# A helical minibinder on a DUF7674 domain-containing protein

The binder covers a mostly helical surface of its target, a DUF7674 domain-containing protein from Bacteroidota. Near the target's N terminus, a helix presents hydrophobic side chains interspersed with polar ones, and beside it lie the end of another helix and a short polar loop. All structures and effects on binding described here are computed, and none has been measured.

Target sequence: MDELNKIDYFISQSLVNLLFNMVPECRCVFKFENNFPGEVYLFMNEFASFLSGEIEKSPTSDIVNNSFAFINKIGESSNLEVINILKIGVLEILYTSKNIDRKLVSDALSEKLQKYFLDFSRSYY

Starting binder: MSEEERREEIERKVEEYMEAREVARGLSEEERKDFLKLVLAANLTGLESDEDREALLRLIEERQ

At the start, binder helix 1 lies against target Lys6, Ile7 and Phe10 and hydrogen-bonds to Gln13. In the following loop, binder Leu27 also covers target Ile7. Helix 2 runs from Asp34, at the target's polar loop, through Phe35, Leu38 and Ala42 to Thr45, beside target Asn21. Every mutation below is in the binder, and each design is built on the running best and compared with it.

## The binder's loops and the far end of helix 2

The first design, L27E/G46A, is expected to reduce affinity greatly. Glu27 still lies against target Ile7, but it brings a carboxylate to a hydrocarbon surface that probably suits leucine better. Ala46, like the glycine before it, only grazes target Asn21. Either mutation could contribute, and the starting binder remains the running best.

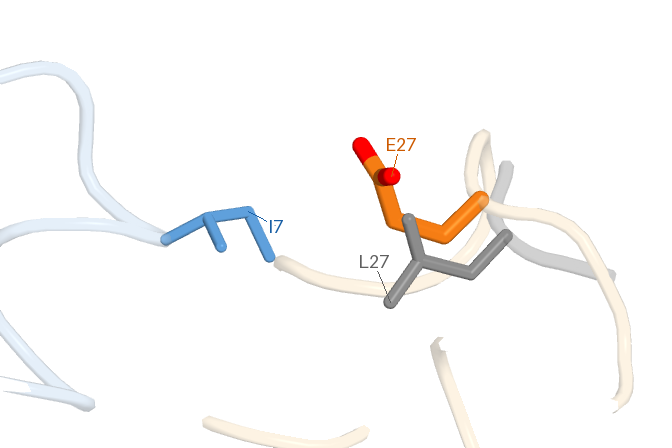
L27E beside target Ile7, with the old side chain in gray, the new one in orange and the target's residues in blue. Each close-up shows one of several predicted models, with close polar atoms joined by dashes; the description keeps to bonds found in a majority of the models.

With E48D, the modelled interface improves. Neither glutamate nor aspartate at this loop position makes a lasting contact with the target, so the contacts do not explain why the shorter acid is favored. Asp48 is carried forward.

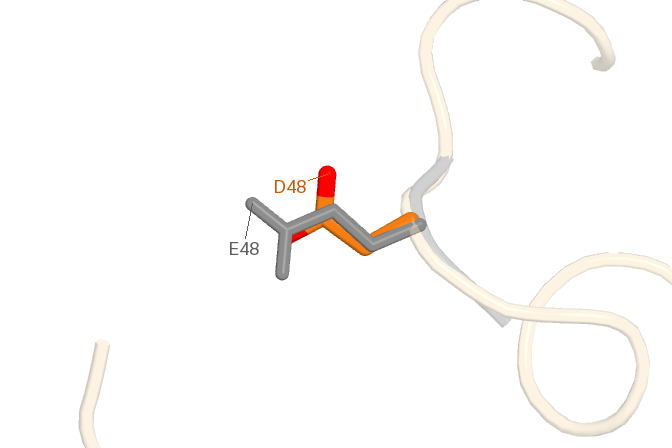
E48D, with no target residue near enough to be drawn.

K37R/T45S makes the modelled interaction stronger and becomes the running best. In helix 2, Arg37 preserves the salt bridge that lysine made with target Glu76. Ser45 keeps a hydroxyl group, and still hydrogen-bonds to and rests against target Asn21. Without threonine's methyl group it no longer reaches target Leu18, and the backbone of binder Ala42 loses its hydrogen bond to Asn21. The gain comes despite these losses, and this design alone cannot assign it to either mutation.

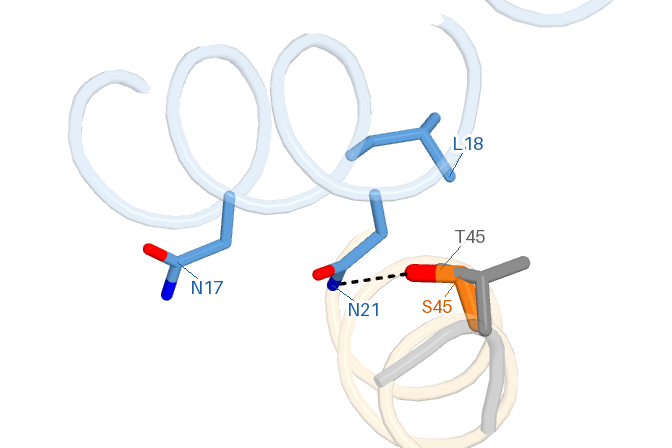
T45S with target Asn17, Leu18 and Asn21.

Under L27Q/A42D, the modelled interface deteriorates sharply. Gln27 stays on target Ile7, offering a polar amide in place of leucine's hydrocarbon. Ala42 rested on target Ser14, whereas Asp42 contacts and hydrogen-bonds to both Ser14 and Asn17. Those bonds may not repay the cost of stripping water from a carboxylate, although the loop mutation could also account for the result.

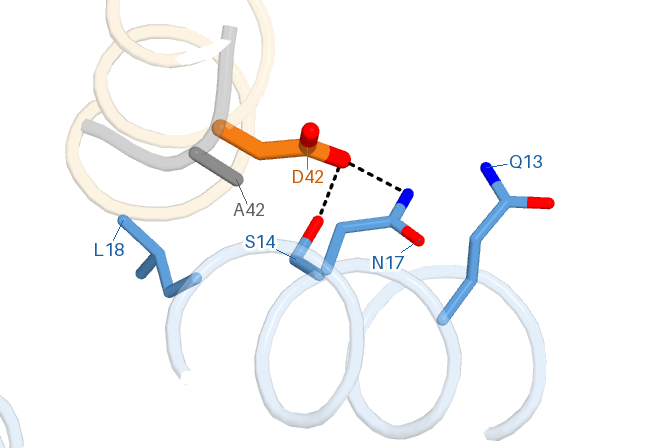
A42D among target Gln13, Ser14, Asn17 and Leu18.

## Along the target's first helix

The next design, E19M/V39Y, is expected to reduce affinity by a wide margin. In the running best, Glu19 of helix 1 leans on target Phe10, and Val39 of helix 2 brushes target Phe10 and Ser14. The mutant cannot be placed reliably on the target, so its contacts are unknown. A tyrosine ring may need more room than valine leaves, but the effect of Met19 cannot be separated out.

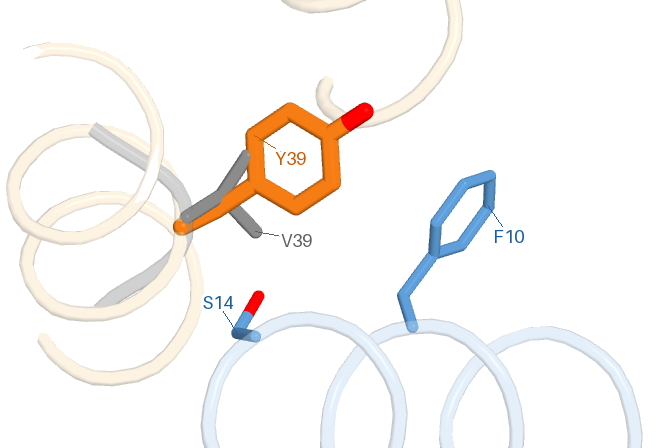
V39Y near target Phe10 and Ser14.

With E16R/L27G, the modelled interaction gets much weaker. Binder Glu16, which initially hydrogen-bonded to target Gln13, by now only skims target Phe10, while Leu27 still covers target Ile7. No dependable binding mode emerges for the mutant. Arginine reverses a charge, and glycine removes the side chain over Ile7 and probably loosens the loop. Every design that replaces Leu27 fares badly, though always with a second mutation present.

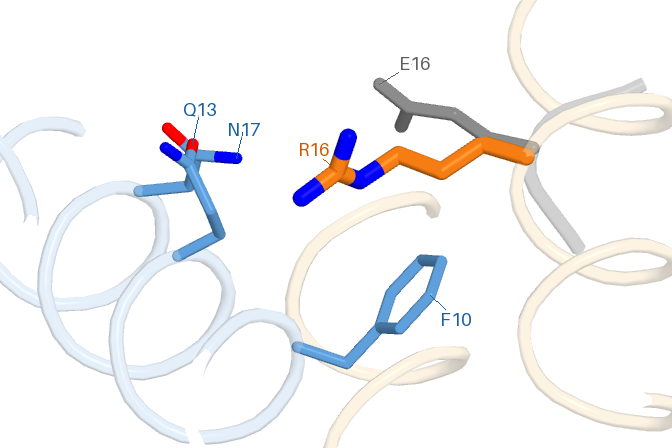
E16R with target Phe10, Gln13 and Asn17.

R37Q/L38S causes the modelled interface to deteriorate severely. Binder Leu38 normally nestles against target Ile11, Ser14 and Leu15, and Arg37 pairs with target Glu76. Serine is too small and polar to replace that hydrophobic packing, and neutral glutamine cannot form a salt bridge. Both are plausible causes, but the mutant's position is too uncertain to show its contacts.

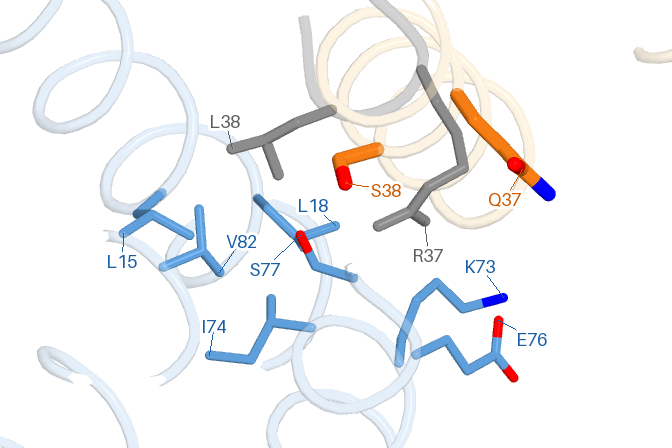
L38S and R37Q with target residues including Leu15, Leu18, Ile74, Glu76 and Val82.

For A20G/F35Y, a large reduction in affinity is expected. Binder Ala20 sat against target Phe10, and Phe35 against target Ile7, Phe10 and Ile11. Neither replacement holds a stable contact. The whole binder shifts, and its Leu38 leaves target Ser14 and picks up Val82. Glycine removes a methyl group and tends to destabilize a helix, while tyrosine brings a hydroxyl into nonpolar surroundings, so either could unseat this cluster.

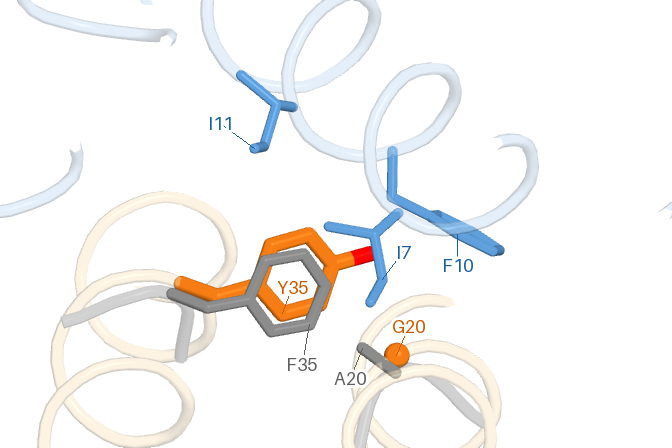
F35Y and A20G beside target Ile7, Phe10 and Ile11.

The modelled interaction gets far weaker with L38V/A42D, and the binder has no trustworthy placement. Valine is shorter than leucine and may fail to span target Ile11, Ser14 and Leu15. Aspartate again puts a charge where alanine met target Ser14. Its presence in both this design and L27Q/A42D casts suspicion on it without isolating its effect.

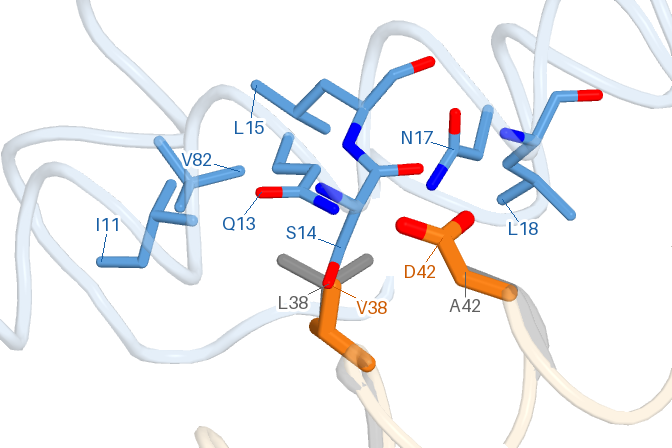
L38V and A42D, laid onto the earlier design's pose, with target residues including Ile11, Ser14, Leu15 and Asn17.

F35M/A42I is expected to reduce affinity substantially. Both positions stay hydrophobic, yet the model no longer settles on a clear complex, which suggests that shape matters too. Flexible methionine lacks the flat ring that fitted against target Ile7, Phe10 and Ile11, and branched isoleucine may crowd target Ser14 where alanine fitted.

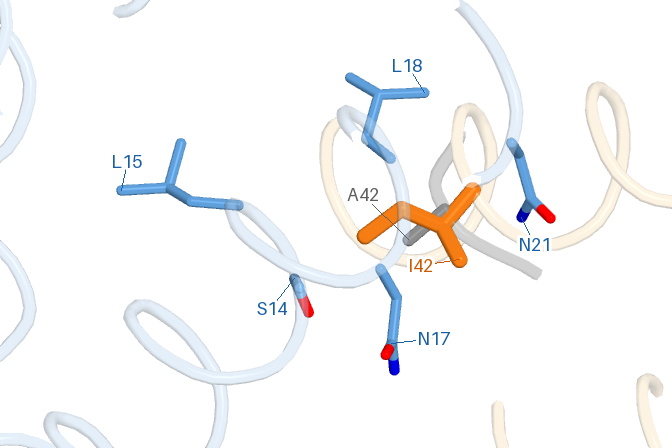
A42I with target Ser14, Leu15, Asn17, Leu18 and Asn21.

## Helix 2, from target Asn21 to the polar loop

When S45T restores the original threonine, the modelled interface deteriorates. Thr45 keeps the contacts with target Asn21 and regains target Leu18, and the backbone of binder Ala42 again hydrogen-bonds to Asn21. This single mutation shows that serine is favored here, although the contacts do not reveal why. A richer set of contacts need not mean a better design, and Ser45 stays.

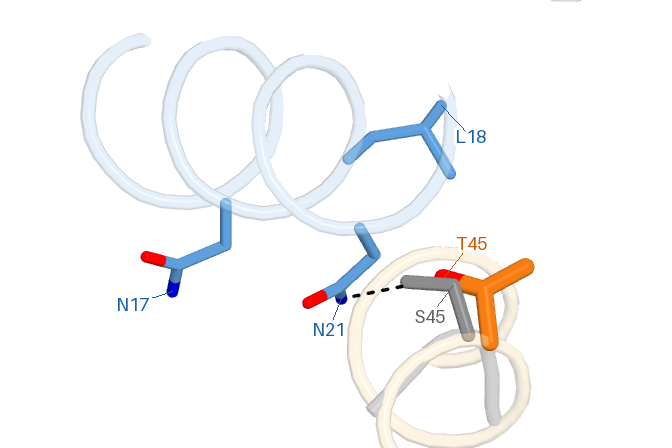
S45T with target Asn17, Leu18 and Asn21.

R37S/G46M leaves the modelled interaction much weaker. Short, uncharged Ser37 loses the salt bridge to target Glu76 and finds no other steady partner. Met46 reaches target Asn17, where glycine only grazed Asn21. The lost charge pair is a reasonable explanation, but added bulk at position 46 may carry its own cost.

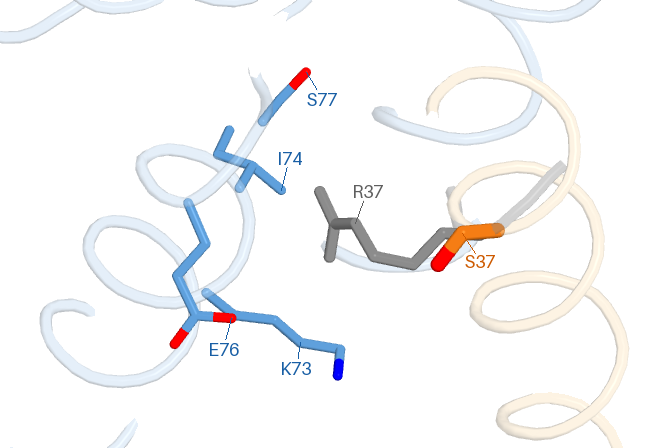
R37S near target Lys73, Ile74, Glu76 and Ser77.

With L38W/S45G, the modelled interface deteriorates greatly, and the binding geometry becomes uncertain. Tryptophan may be too large for the space leucine occupies against target Ile11, Ser14 and Leu15. Glycine, meanwhile, has no hydroxyl to offer target Asn21. Smaller and larger replacements for Leu38 have now both fared poorly, each within a pair of mutations.

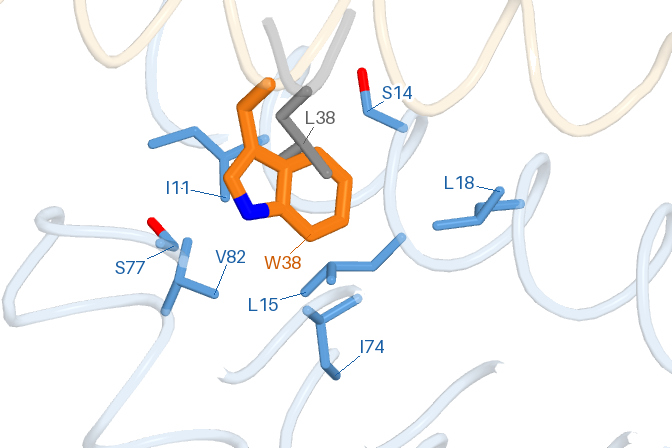
L38W among target residues including Ile11, Ser14, Leu15, Ile74 and Val82.

E16Q/D34Q is expected to reduce affinity sharply. Gln16 skims target Phe10 just as glutamate did, so the visible changes center on position 34. Binder Asp34 lay against target Ser77 and Ser78, hydrogen-bonding to Ser77 and to the backbone of Ser78. Gln34 retains only the packing against Ser78, and binder Arg37 also loses its salt bridge to target Glu76. A short carboxylate seems to meet this loop's hydrogen-bond donors in a way the longer amide cannot.

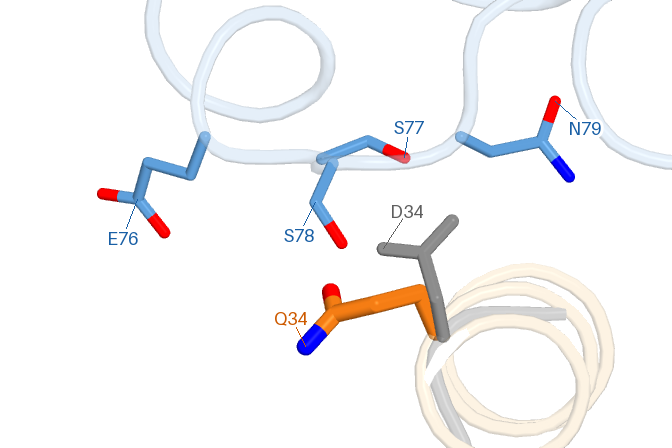
D34Q with target Glu76, Ser77, Ser78 and Asn79.

## Helix 1 and the start of helix 2

E16F leaves the modelled interaction essentially unchanged. Where glutamate hardly reached target Phe10, the new ring lies against Phe10 and Gln13, and binder Val23 also gains contact with Phe10. Position 16 evidently has room for an aromatic group, but the extra packing brings no clear advantage, and the running best keeps Glu16.

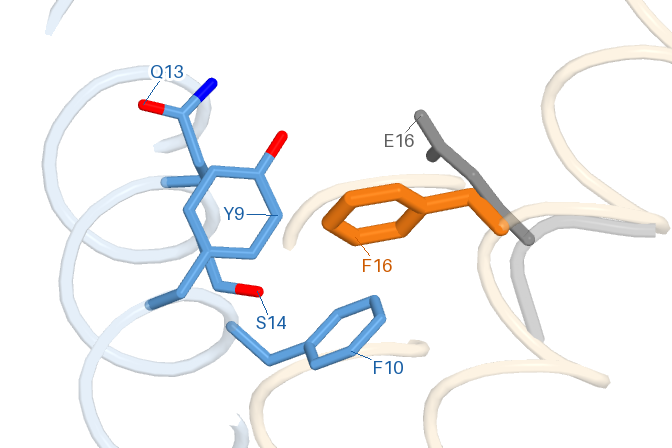
E16F with target Tyr9, Phe10, Gln13 and Ser14.

E16N/V23A is expected to enhance affinity, and both mutations are carried forward. Asn16 trades glutamate's glancing contact with target Phe10 for a hydrogen bond to Gln13, a natural pairing of amides. Ala23 keeps valine's contact with target Lys6 but meets Phe10 instead of Ile7. The new bond may help, or the smaller side chain may let helix 1 settle more comfortably; neither mutation is tested alone.

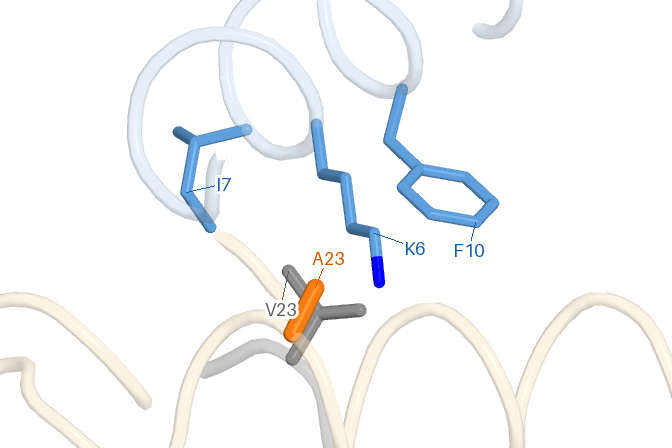
V23A beside target Lys6, Ile7 and Phe10.

With D34N/V39L, the modelled interaction gets far weaker. In the running best, Asp34 hydrogen-bonds to target Ser77 and to the backbone of Ser78 and now Asn79, while Val39 lightly brushes target Phe10 and Ser14. The mutant has no reliable placement. Asparagine matches aspartate in size but loses the charge and swaps an acceptor oxygen for a donor group, which could disrupt the bonds to the loop. Leucine at position 39 could also crowd the interface.

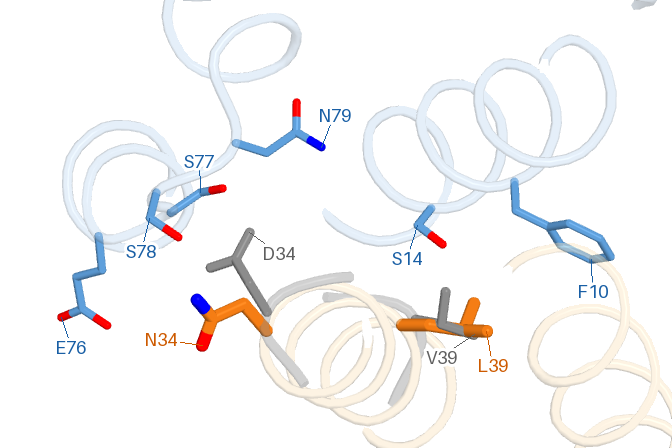
D34N and V39L, laid onto the earlier design's pose, with target Phe10, Ser14 and Glu76 through Asn79.

The modelled interface deteriorates severely under A23R/D34N, again without a credible bound arrangement. Arginine places a long, positive side chain where alanine fitted against target Lys6 and Phe10, inviting both crowding and repulsion from the lysine. Asn34 is shared with the previous design, which is consistent with a need for aspartate but does not prove it.

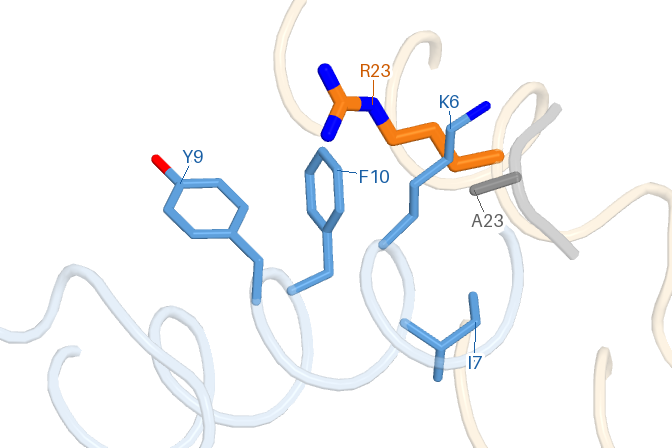
A23R with target Lys6, Ile7, Tyr9 and Phe10.

## The interface as a whole

The overall best design carries E16N/V23A/K37R/T45S/E48D. Together these mutations are expected to enhance affinity greatly over the starting binder, and the interface is predicted with confidence.

Final binder: MSEEERREEIERKVENYMEAREAARGLSEEERKDFLRLVLAANLSGLDSDEDREALLRLIEERQ

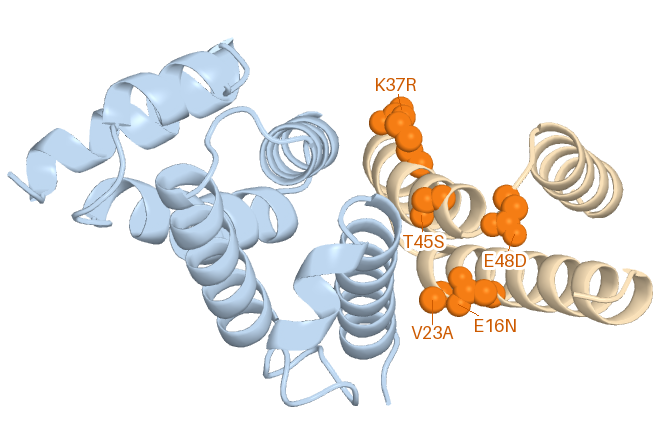
The final complex, with the target in pale blue, the binder in pale orange and the side chains that differ from the start as orange spheres.

The predictions favor a closely fitted hydrophobic center: binder Phe35 against target Ile7, Phe10 and Ile11, binder Leu38 against target Ile11, Ser14 and Leu15, and binder Leu27 over Ile7. Around it they favor small side chains, with alanine at positions 20 and 23 joining Glu19 on target Phe10, and alanine at 42 on target Ser14.

At the edges they favor specific polar partners. Binder Asp34 supplies a short carboxylate for the target loop from Ser77 to Asn79, and a positive residue at 37 can pair with target Glu76. Serine is preferred to threonine at 45, facing target Asn21, and aspartate to glutamate at 48, off the contact surface. Position 16 is more permissive, accepting phenylalanine or an asparagine that hydrogen-bonds to target Gln13.

What to avoid is less certain, since that evidence comes mostly from paired mutations. The predictions disfavor designs with an amide at 34, a neutral residue at 37, a polar residue or glycine at 27, a different size or polarity at 35 or 38, or added bulk or charge at 23, 39, 42 or 46.